Interviewer: The target is a DUF4325 domain-containing protein from Pseudomonadota, possibly a single domain of it: MSDVFLAKEFSRHPAGRYKKDGPYSGELFREKYLIPAVDHREAIVVHLDGARGYGSSFLEEAFGGLVRMYSKETVEKFILLDSRDDNLLQRIKSYMQNAKGSDTSPKTRWFGV

The starting nanobody, numbered sequentially along the chain, is: QVQLVETGGGLVQTGGSLRLSCKASGRTYLIKAMGWFRQAPGKERDFVAKISWLLDTTTYADSVKGRFTISRDNASNMVYLLMNNLKPEDTAVYYCAAEVLVYTRGGGLEEKDYWGQGTQVTVSS

This is the structural model for those sequences.
């Protein structure tokens, strides 16, 4: 189990969708912190407080992009979010729920524990 | 350090409905999931339903699929189990369960499971 304090360890000003958009993009955050957690099967807690704000492109690429690469089920095993900002958490949740490429086919989700 | 309190149990006739509620309180750092298990007299504790906290992904036991609905309230750390079309075989003590991350003494994070004390559901003919 690991954690990352985004504002301290990545940027207080995360911005942009892709690495070509700047040095602290959603793509880069996903590559540096989120993909390794999933690939190594080591859960990570992402601490989101302390940043100056989060743009939609950053959040959607970091978290929605992770779901597109794997699945909702896999991402839920390894990614946890910590923030006092409930609206921020709901925004991220919405991006992850709406990401396509999901293998959450309704017919398979309903069976088993 | 985390406490789960169930409410909403009781006596109901076959075909009836009940809604169970569970509130997680205490020093909860992060909830990963909450759910319901049940235990009939003389039987093992069986899984009923689970909802993930990150994406609200739901999972149901086959025996309750289509009749029971799990949901939650993000703002209050509440989870609900709406039980429709109840049958005598649904009679059991229903336990709320939670998977959480909590602080250790060393300041790290540890995954722990917590259980409520249970609420009786009795379905009569």
């Amino acid at each position: 189990m690991s954690d990352v304090f985004l504002a301290k360890e990545f940027s207080r000003h995360p911005a942009g969708r892709y690495k070509k958009d700047g040095p602290y993009s959603g793509e880069l955050f996903r590559e540096k912190y989120l993909i390794p957690a999933v690939d190594h099967r080591e859960a990570i807690v992402v601490h989101l407080d302390g940043a100056r704000g989060y743009g939609s492109s950053f959040l959607e690429e970091a978290f929605g992009g992770l779901v597109r690469m794997y699945s909702k089920e896999t991402v839920e095993k390894f990614i946890l979010l910590d923030s006092r900002d409930d609206n921020l958490l709901q925004r991220i949740k919405s991006y992850m729920q709406n990401a396509k490429g999901s293998d959450t086919s309704p017919k398979t989700r309903w069976f088993g524990v | 350090q985390v406490q789960l309190v169930e409410t909403g149990g009781g006596l109901v006739q076959t075909g009836g409905s009940l809604r169970l509620s569970c509130k997680a309180s205490g020093r909860t750092y992060l909830i990963k999931a909450m759910g319901w298990f049940r235990q009939a007299p003389g039987k093992e504790r069986d899984f009923v339903a689970k909802i993930s906290w990150l994406l609200d992904t739901t999972t149901y036991a086959d025996s309750v699929k289509g009749r029971f609905t799990i949901s939650r309230d993000n703002a209050s750390n509440m989870v609900y189990l709406l039980m429709n079309n109840l049958k005598p075989e649904d009679t059991a003590v229903y336990y709320c369960a939670a998977e959480v991350l909590v602080y250790t003494r060393g300041g790290g994070l540890e995954e722990k499971d917590y259980w409520g004390q249970g609420t009786q559901v009795t379905v009569s003919s």

Designer: All structures and effects here are computed rather than measured, and come from comparing predicted interfaces.

Interviewer: The first step changes the binder's CDR2 and CDR3 with L55W/L109Y. What happens?

Designer: Predicted binding is greatly reduced. In the starting design, L55 lies against target K72, E76, M96 and Q97, and L109 against M1 and V45. With two aromatic rings in their place, the complex cannot be modelled reliably. Crowding is plausible, but either change could be responsible.

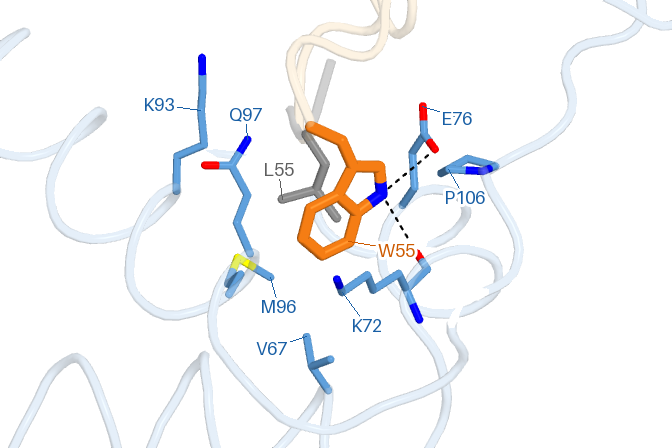
L55W near target K72, E76, M96 and Q97, with the old side chain gray, the new one orange and target residues blue. Here and below, any dashes link polar atoms that lie close in one sampled model; a bond that most other predictions lack is treated as absent in the text.

Interviewer: What about Y103R/D113Y, both in CDR3?

Designer: Predicted affinity increases, and this becomes the template. Neither old residue has a lasting contact. R103 now rests on target M1 and hydrogen-bonds to its backbone, as suits a long side chain rich in donors, while Y113 meets target F111. The binder also shifts, bringing its Y29 onto V45 and loosening contacts at L30 and T57, so the credit is hard to assign.

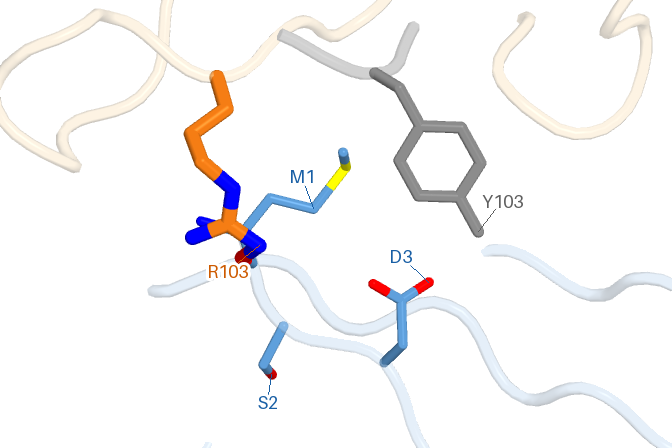
Y103R near target M1, S2 and D3, with the old binder laid onto the new pose.

Interviewer: Next comes L30F/T57P, in CDR1 and CDR2.

Designer: Predicted affinity decreases sharply, and no dependable binding mode emerges. In the template, L30 touches target M1 and T57 only grazes E76. Those light contacts explain little, though proline could distort CDR2 or phenylalanine could be too bulky.

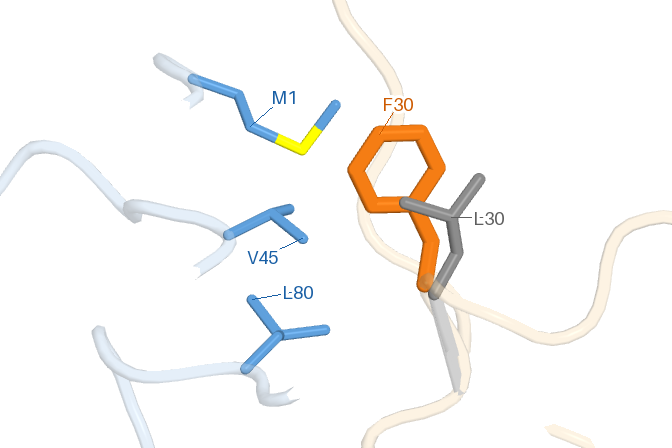
L30F near target M1, V45 and L80, overlaid on the earlier pose.

Interviewer: And L54G/L55N, side by side in CDR2?

Designer: Predicted binding is much reduced. The template's L54 nestles among target V75, E76, L81 and M96, with L55 covering K72, E76 and M96. The variant's placement is uncertain, probably because glycine and asparagine offer so little nonpolar surface to this helical patch.

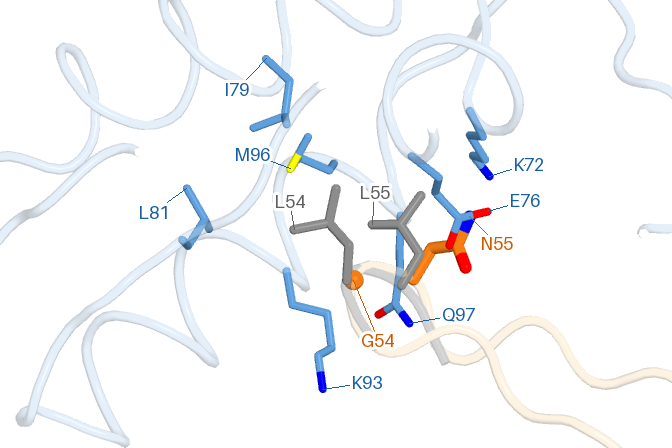
L54G/L55N near target E76, L81, M96 and Q97, overlaid on the earlier pose.

Interviewer: How does S52I/Y114R, in CDR2 and CDR3, fare?

Designer: Predicted binding is improved, giving a new template. S52 hydrogen-bonds to target E76, whereas I52 packs against it and the binder's T57 supplies a hydrogen bond instead. Glutamate has a nonpolar stem as well as a charged tip, so this arrangement may serve both. L55 gains contact with K93 but loses its backbone bond to E76. Position 114 has no persistent contact either way.

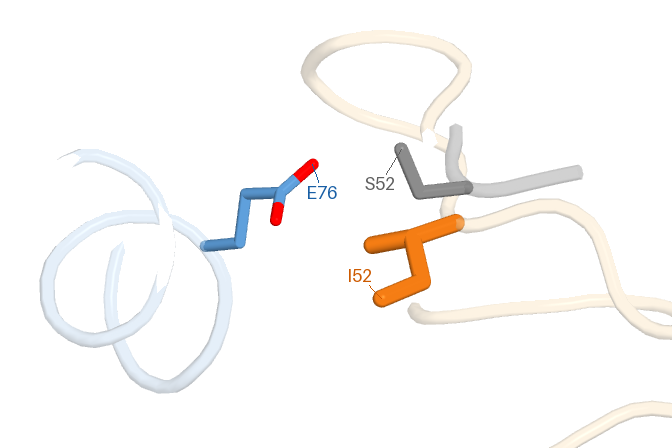
S52I beside target E76.

Interviewer: What does Y29N/L109V do in CDR1 and CDR3?

Designer: It decreases predicted affinity. The ring of Y29 spans target V45, H47 and D82, while the smaller asparagine reaches only D82. Position 109 moves from target S2 to M1, and L55 loses packing on Q97. Poorer coverage of the target's strands may be the cost, though the changes are not separated.

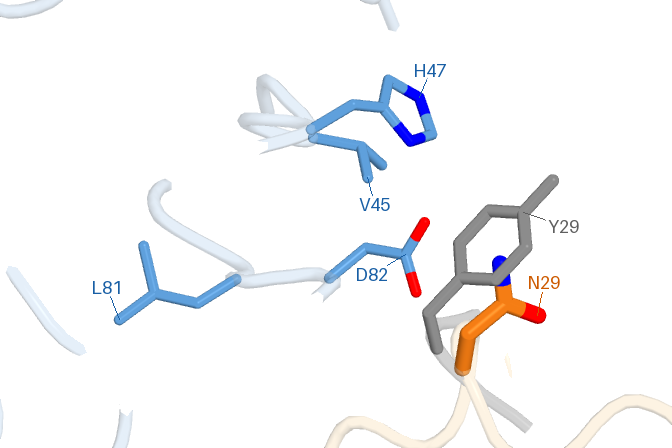
Y29N near target V45, H47 and D82.

Interviewer: Then I52V/R105S, in CDR2 and CDR3?

Designer: Predicted binding is essentially unchanged, so the template stays. Valine leans on target E76 as isoleucine does, suggesting that either branched side chain serves. Neither residue at 105 engages the target consistently.

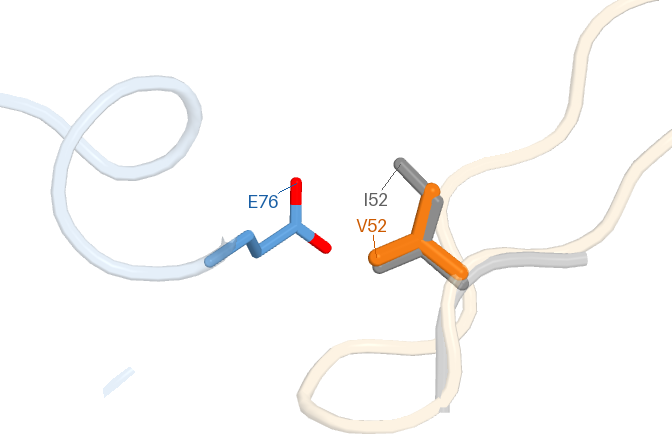
I52V beside target E76.

Interviewer: M34V/R114Y pairs a CDR1 change with a return to tyrosine in CDR3. What follows?

Designer: Predicted affinity holds about level, and neither change is kept. Both positions lack stable target contacts, before and after. Elsewhere, R103 regains its hold on target M1 while K32 leaves L80. Since undoing Y114R has no apparent cost here, S52I is the likelier source of that earlier gain.

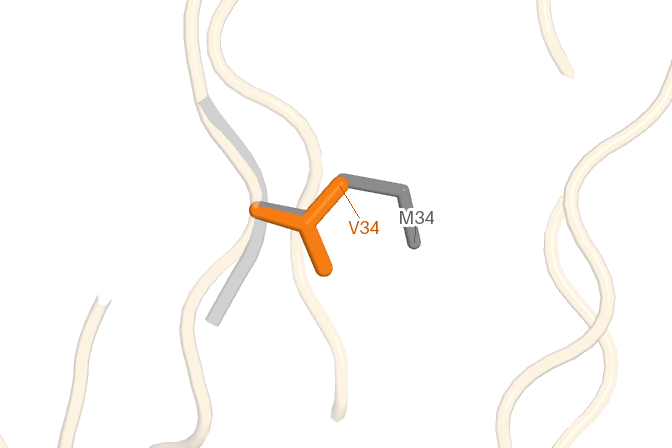
M34V, with no target residue close enough to be drawn.

Interviewer: What of D56S/R103T, in CDR2 and CDR3?

Designer: Predicted binding is reduced. In the template, D56 forms a salt bridge with target K93, and R103 forms one with target D3. The short, neutral replacements make neither: S56 just brushes E76 and T103 has no regular partner. L54 also loses V75. The charge pairs probably help, though their separate worth is unknown.

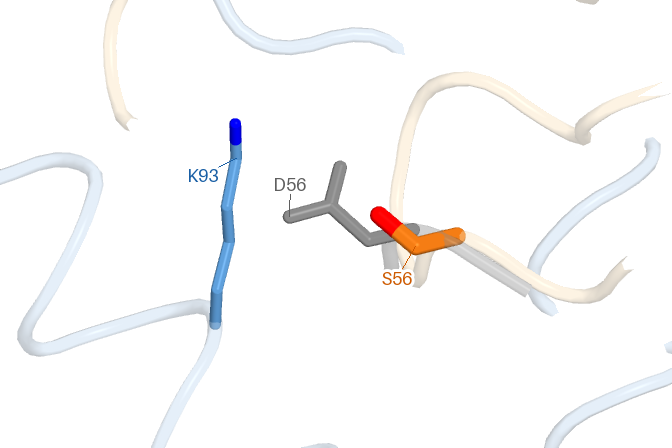
D56S near target K93.

Interviewer: And I31Y/L101M, in CDR1 and CDR3?

Designer: Here predicted affinity decreases. Position 31 skims target L80 with either side chain, but the flexible M101 meets M1 in place of leucine's partners, A43 and L80. The binder's Y29 loses V45 and D82 to L30, and K32 loses a hydrogen bond to the backbone of target K77. L54 gains I79, but the rearrangement appears unfavorable overall.

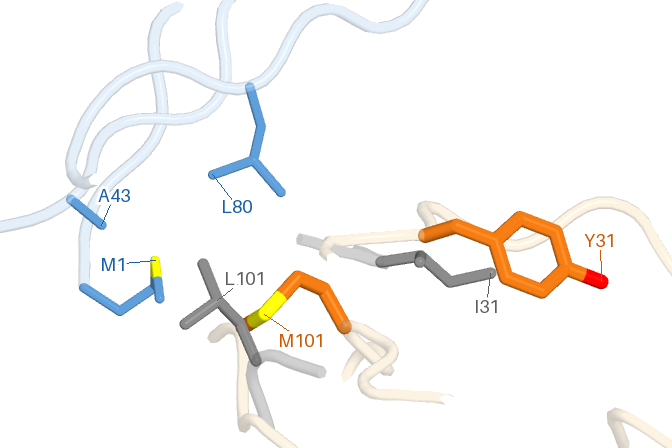
I31Y/L101M near target M1, A43 and L80.

Interviewer: What comes of L55F/T104S, in CDR2 and CDR3?

Designer: A large decrease in predicted affinity. F55 keeps most of leucine's contacts but loses target K93, and T57 no longer hydrogen-bonds to E76. Position 104 has no steady contact in either form, which casts suspicion on L55F. A flat ring may fit poorly here, although the lost contacts seem modest for such a drop.

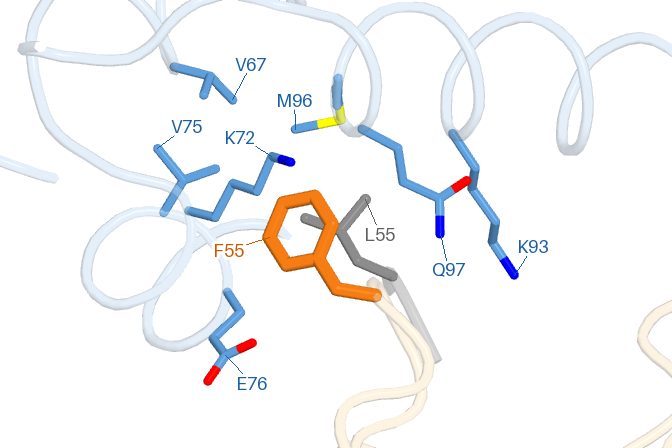
L55F among target K72, E76, K93, M96 and Q97.

Interviewer: How about L55Q/G108Y, in the same two loops?

Designer: Predicted binding is severely reduced, with no trustworthy model of the complex. The template's L55 sits against target M96 and the carbon-rich stems of K72, E76, K93 and Q97, where a polar amide may be unwelcome. G108 is only just in reach of target S2, but replacing it could also restrict CDR3.

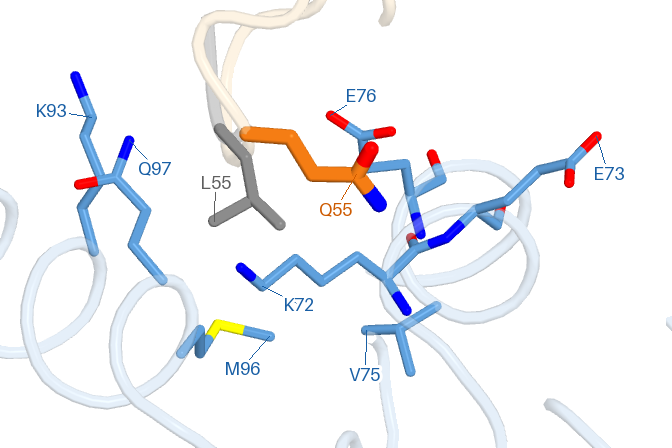
L55Q near target K72, E76, M96 and Q97, overlaid on the earlier pose.

Interviewer: Next is L30I/G108P, in CDR1 and CDR3.

Designer: There is no real change in predicted affinity, and the template stands. The binder shifts so that I30 packs on target V45 and D82, where leucine only grazes V45 and L80. P108 loses glycine's faint contact with S2. Y29 gives up V45, H47 and D82, while L101 gains M1 and L109 gains D3 and V45. Apparently this surface can be covered in more than one way.

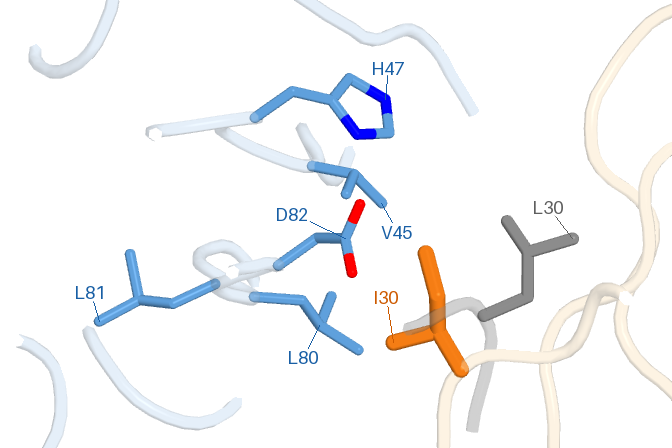
L30I near target V45, L80 and D82.

Interviewer: What happens with L30M/L55Q, in CDR1 and CDR2?

Designer: Predicted affinity decreases steeply, and the binder finds no convincing position. L30 contributes little direct contact in the template, while L55 is well surrounded by the target's helices. Glutamine at 55 now accompanies a large loss with two different partners, making it the likelier cause.

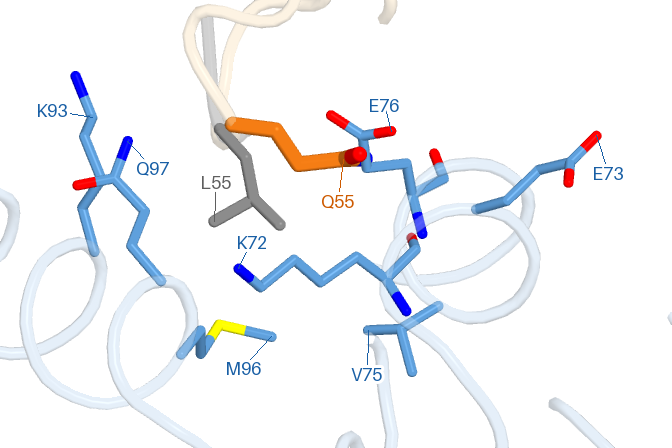
L55Q among target K72, E76, K93, M96 and Q97, overlaid on the earlier pose.

Interviewer: And Y29W/L55V, also in CDR1 and CDR2?

Designer: Predicted binding is strongly reduced, and the new contacts cannot be read reliably. Tryptophan enlarges the ring that lies on target V45, H47 and D82, and valine shortens the side chain that reaches M96. Either could matter, but every replacement of L55 so far comes with a large loss, suggesting that leucine's shape counts as well as its hydrophobicity.

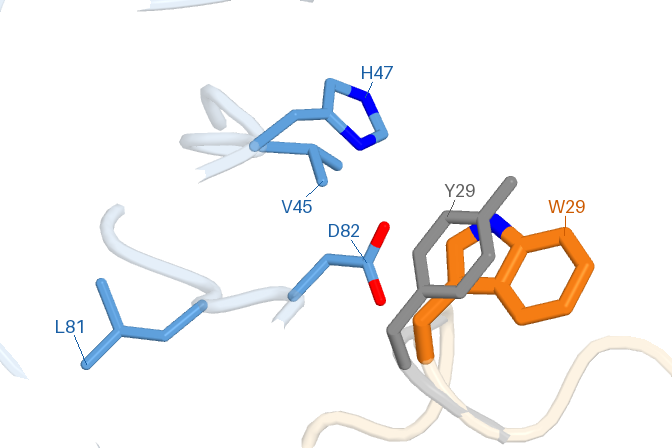
Y29W near target V45, H47 and D82, overlaid on the earlier pose.

Interviewer: What does T57Y/L101V give, in CDR2 and CDR3?

Designer: Predicted binding is reduced by a wide margin, leaving the binding mode unresolved. The template's T57 hydrogen-bonds to target E76, and L101 contacts A43 and L80. Tyrosine carries its hydroxyl much farther out than threonine and may not fit, but a contribution from valine cannot be excluded.

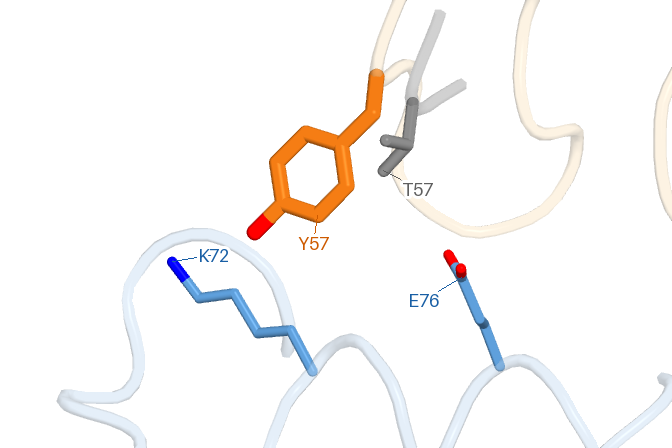
T57Y near target K72 and E76.

Interviewer: How does M34V/L101A, in CDR1 and CDR3, turn out?

Designer: Predicted affinity increases, and both changes enter the template. V34 makes no sustained contact, and A101 only brushes target M1 and L80, giving up leucine's packing. Meanwhile L30 and R103 settle onto M1 and L54 reaches I79, though K32 leaves L80. M34V appeared in a neutral step earlier, so L101A is the likelier contributor, perhaps because its very small side chain lets other residues seat better.

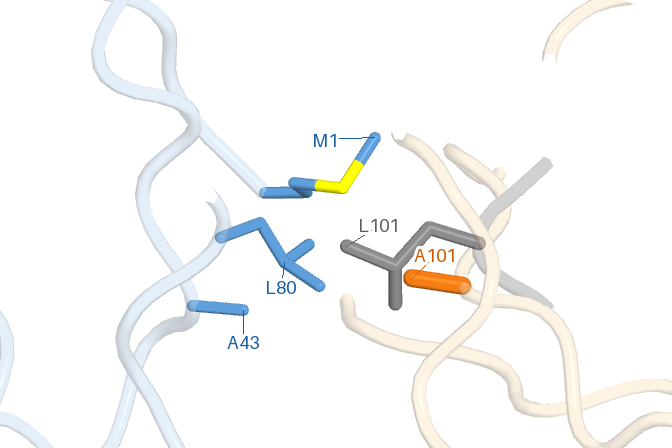
L101A near target M1, A43 and L80.

Interviewer: Which design is best overall?

Designer: This last template, carrying M34V/S52I/L101A/Y103R/D113Y/Y114R. Its predicted binding is greatly improved over the start, and its interface is modelled with confidence. The sequence is: QVQLVETGGGLVQTGGSLRLSCKASGRTYLIKAVGWFRQAPGKERDFVAKIIWLLDTTTYADSVKGRFTISRDNASNMVYLLMNNLKPEDTAVYYCAAEVAVRTRGGGLEEKYRWGQGTQVTVSS

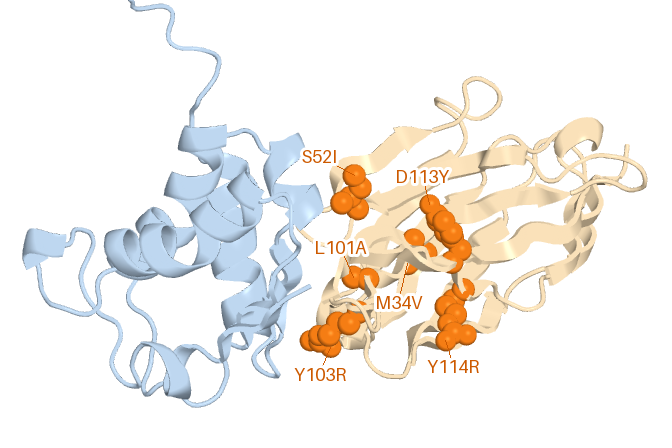
The final complex, with the target pale blue, the binder pale orange and side chains that differ from the start as orange spheres.

Interviewer: So what does this target want from a binder?

Designer: The predictions favor a nonpolar CDR2 core, with L54 and L55 against the target surface formed by K72, V75, E76, I79, L81, K93, M96 and Q97. Beside it, they favor isoleucine or valine at binder position 52 and threonine at 57, one packing on target E76 and the other hydrogen-bonding to it.

Around that core, the favored design pairs binder D56 with target K93, and binder R103 with target D3 and M1. Its Y29 covers target V45, H47 and D82, although other packing can substitute, and alanine at 101 appears to leave useful room.

The predictions argue most consistently against replacing L55, whether with aromatic, polar or shorter side chains. They also disfavor glycine at 54, proline or tyrosine at 57, and removing both salt bridges. Because the changes come in pairs, these preferences for individual positions remain inferences.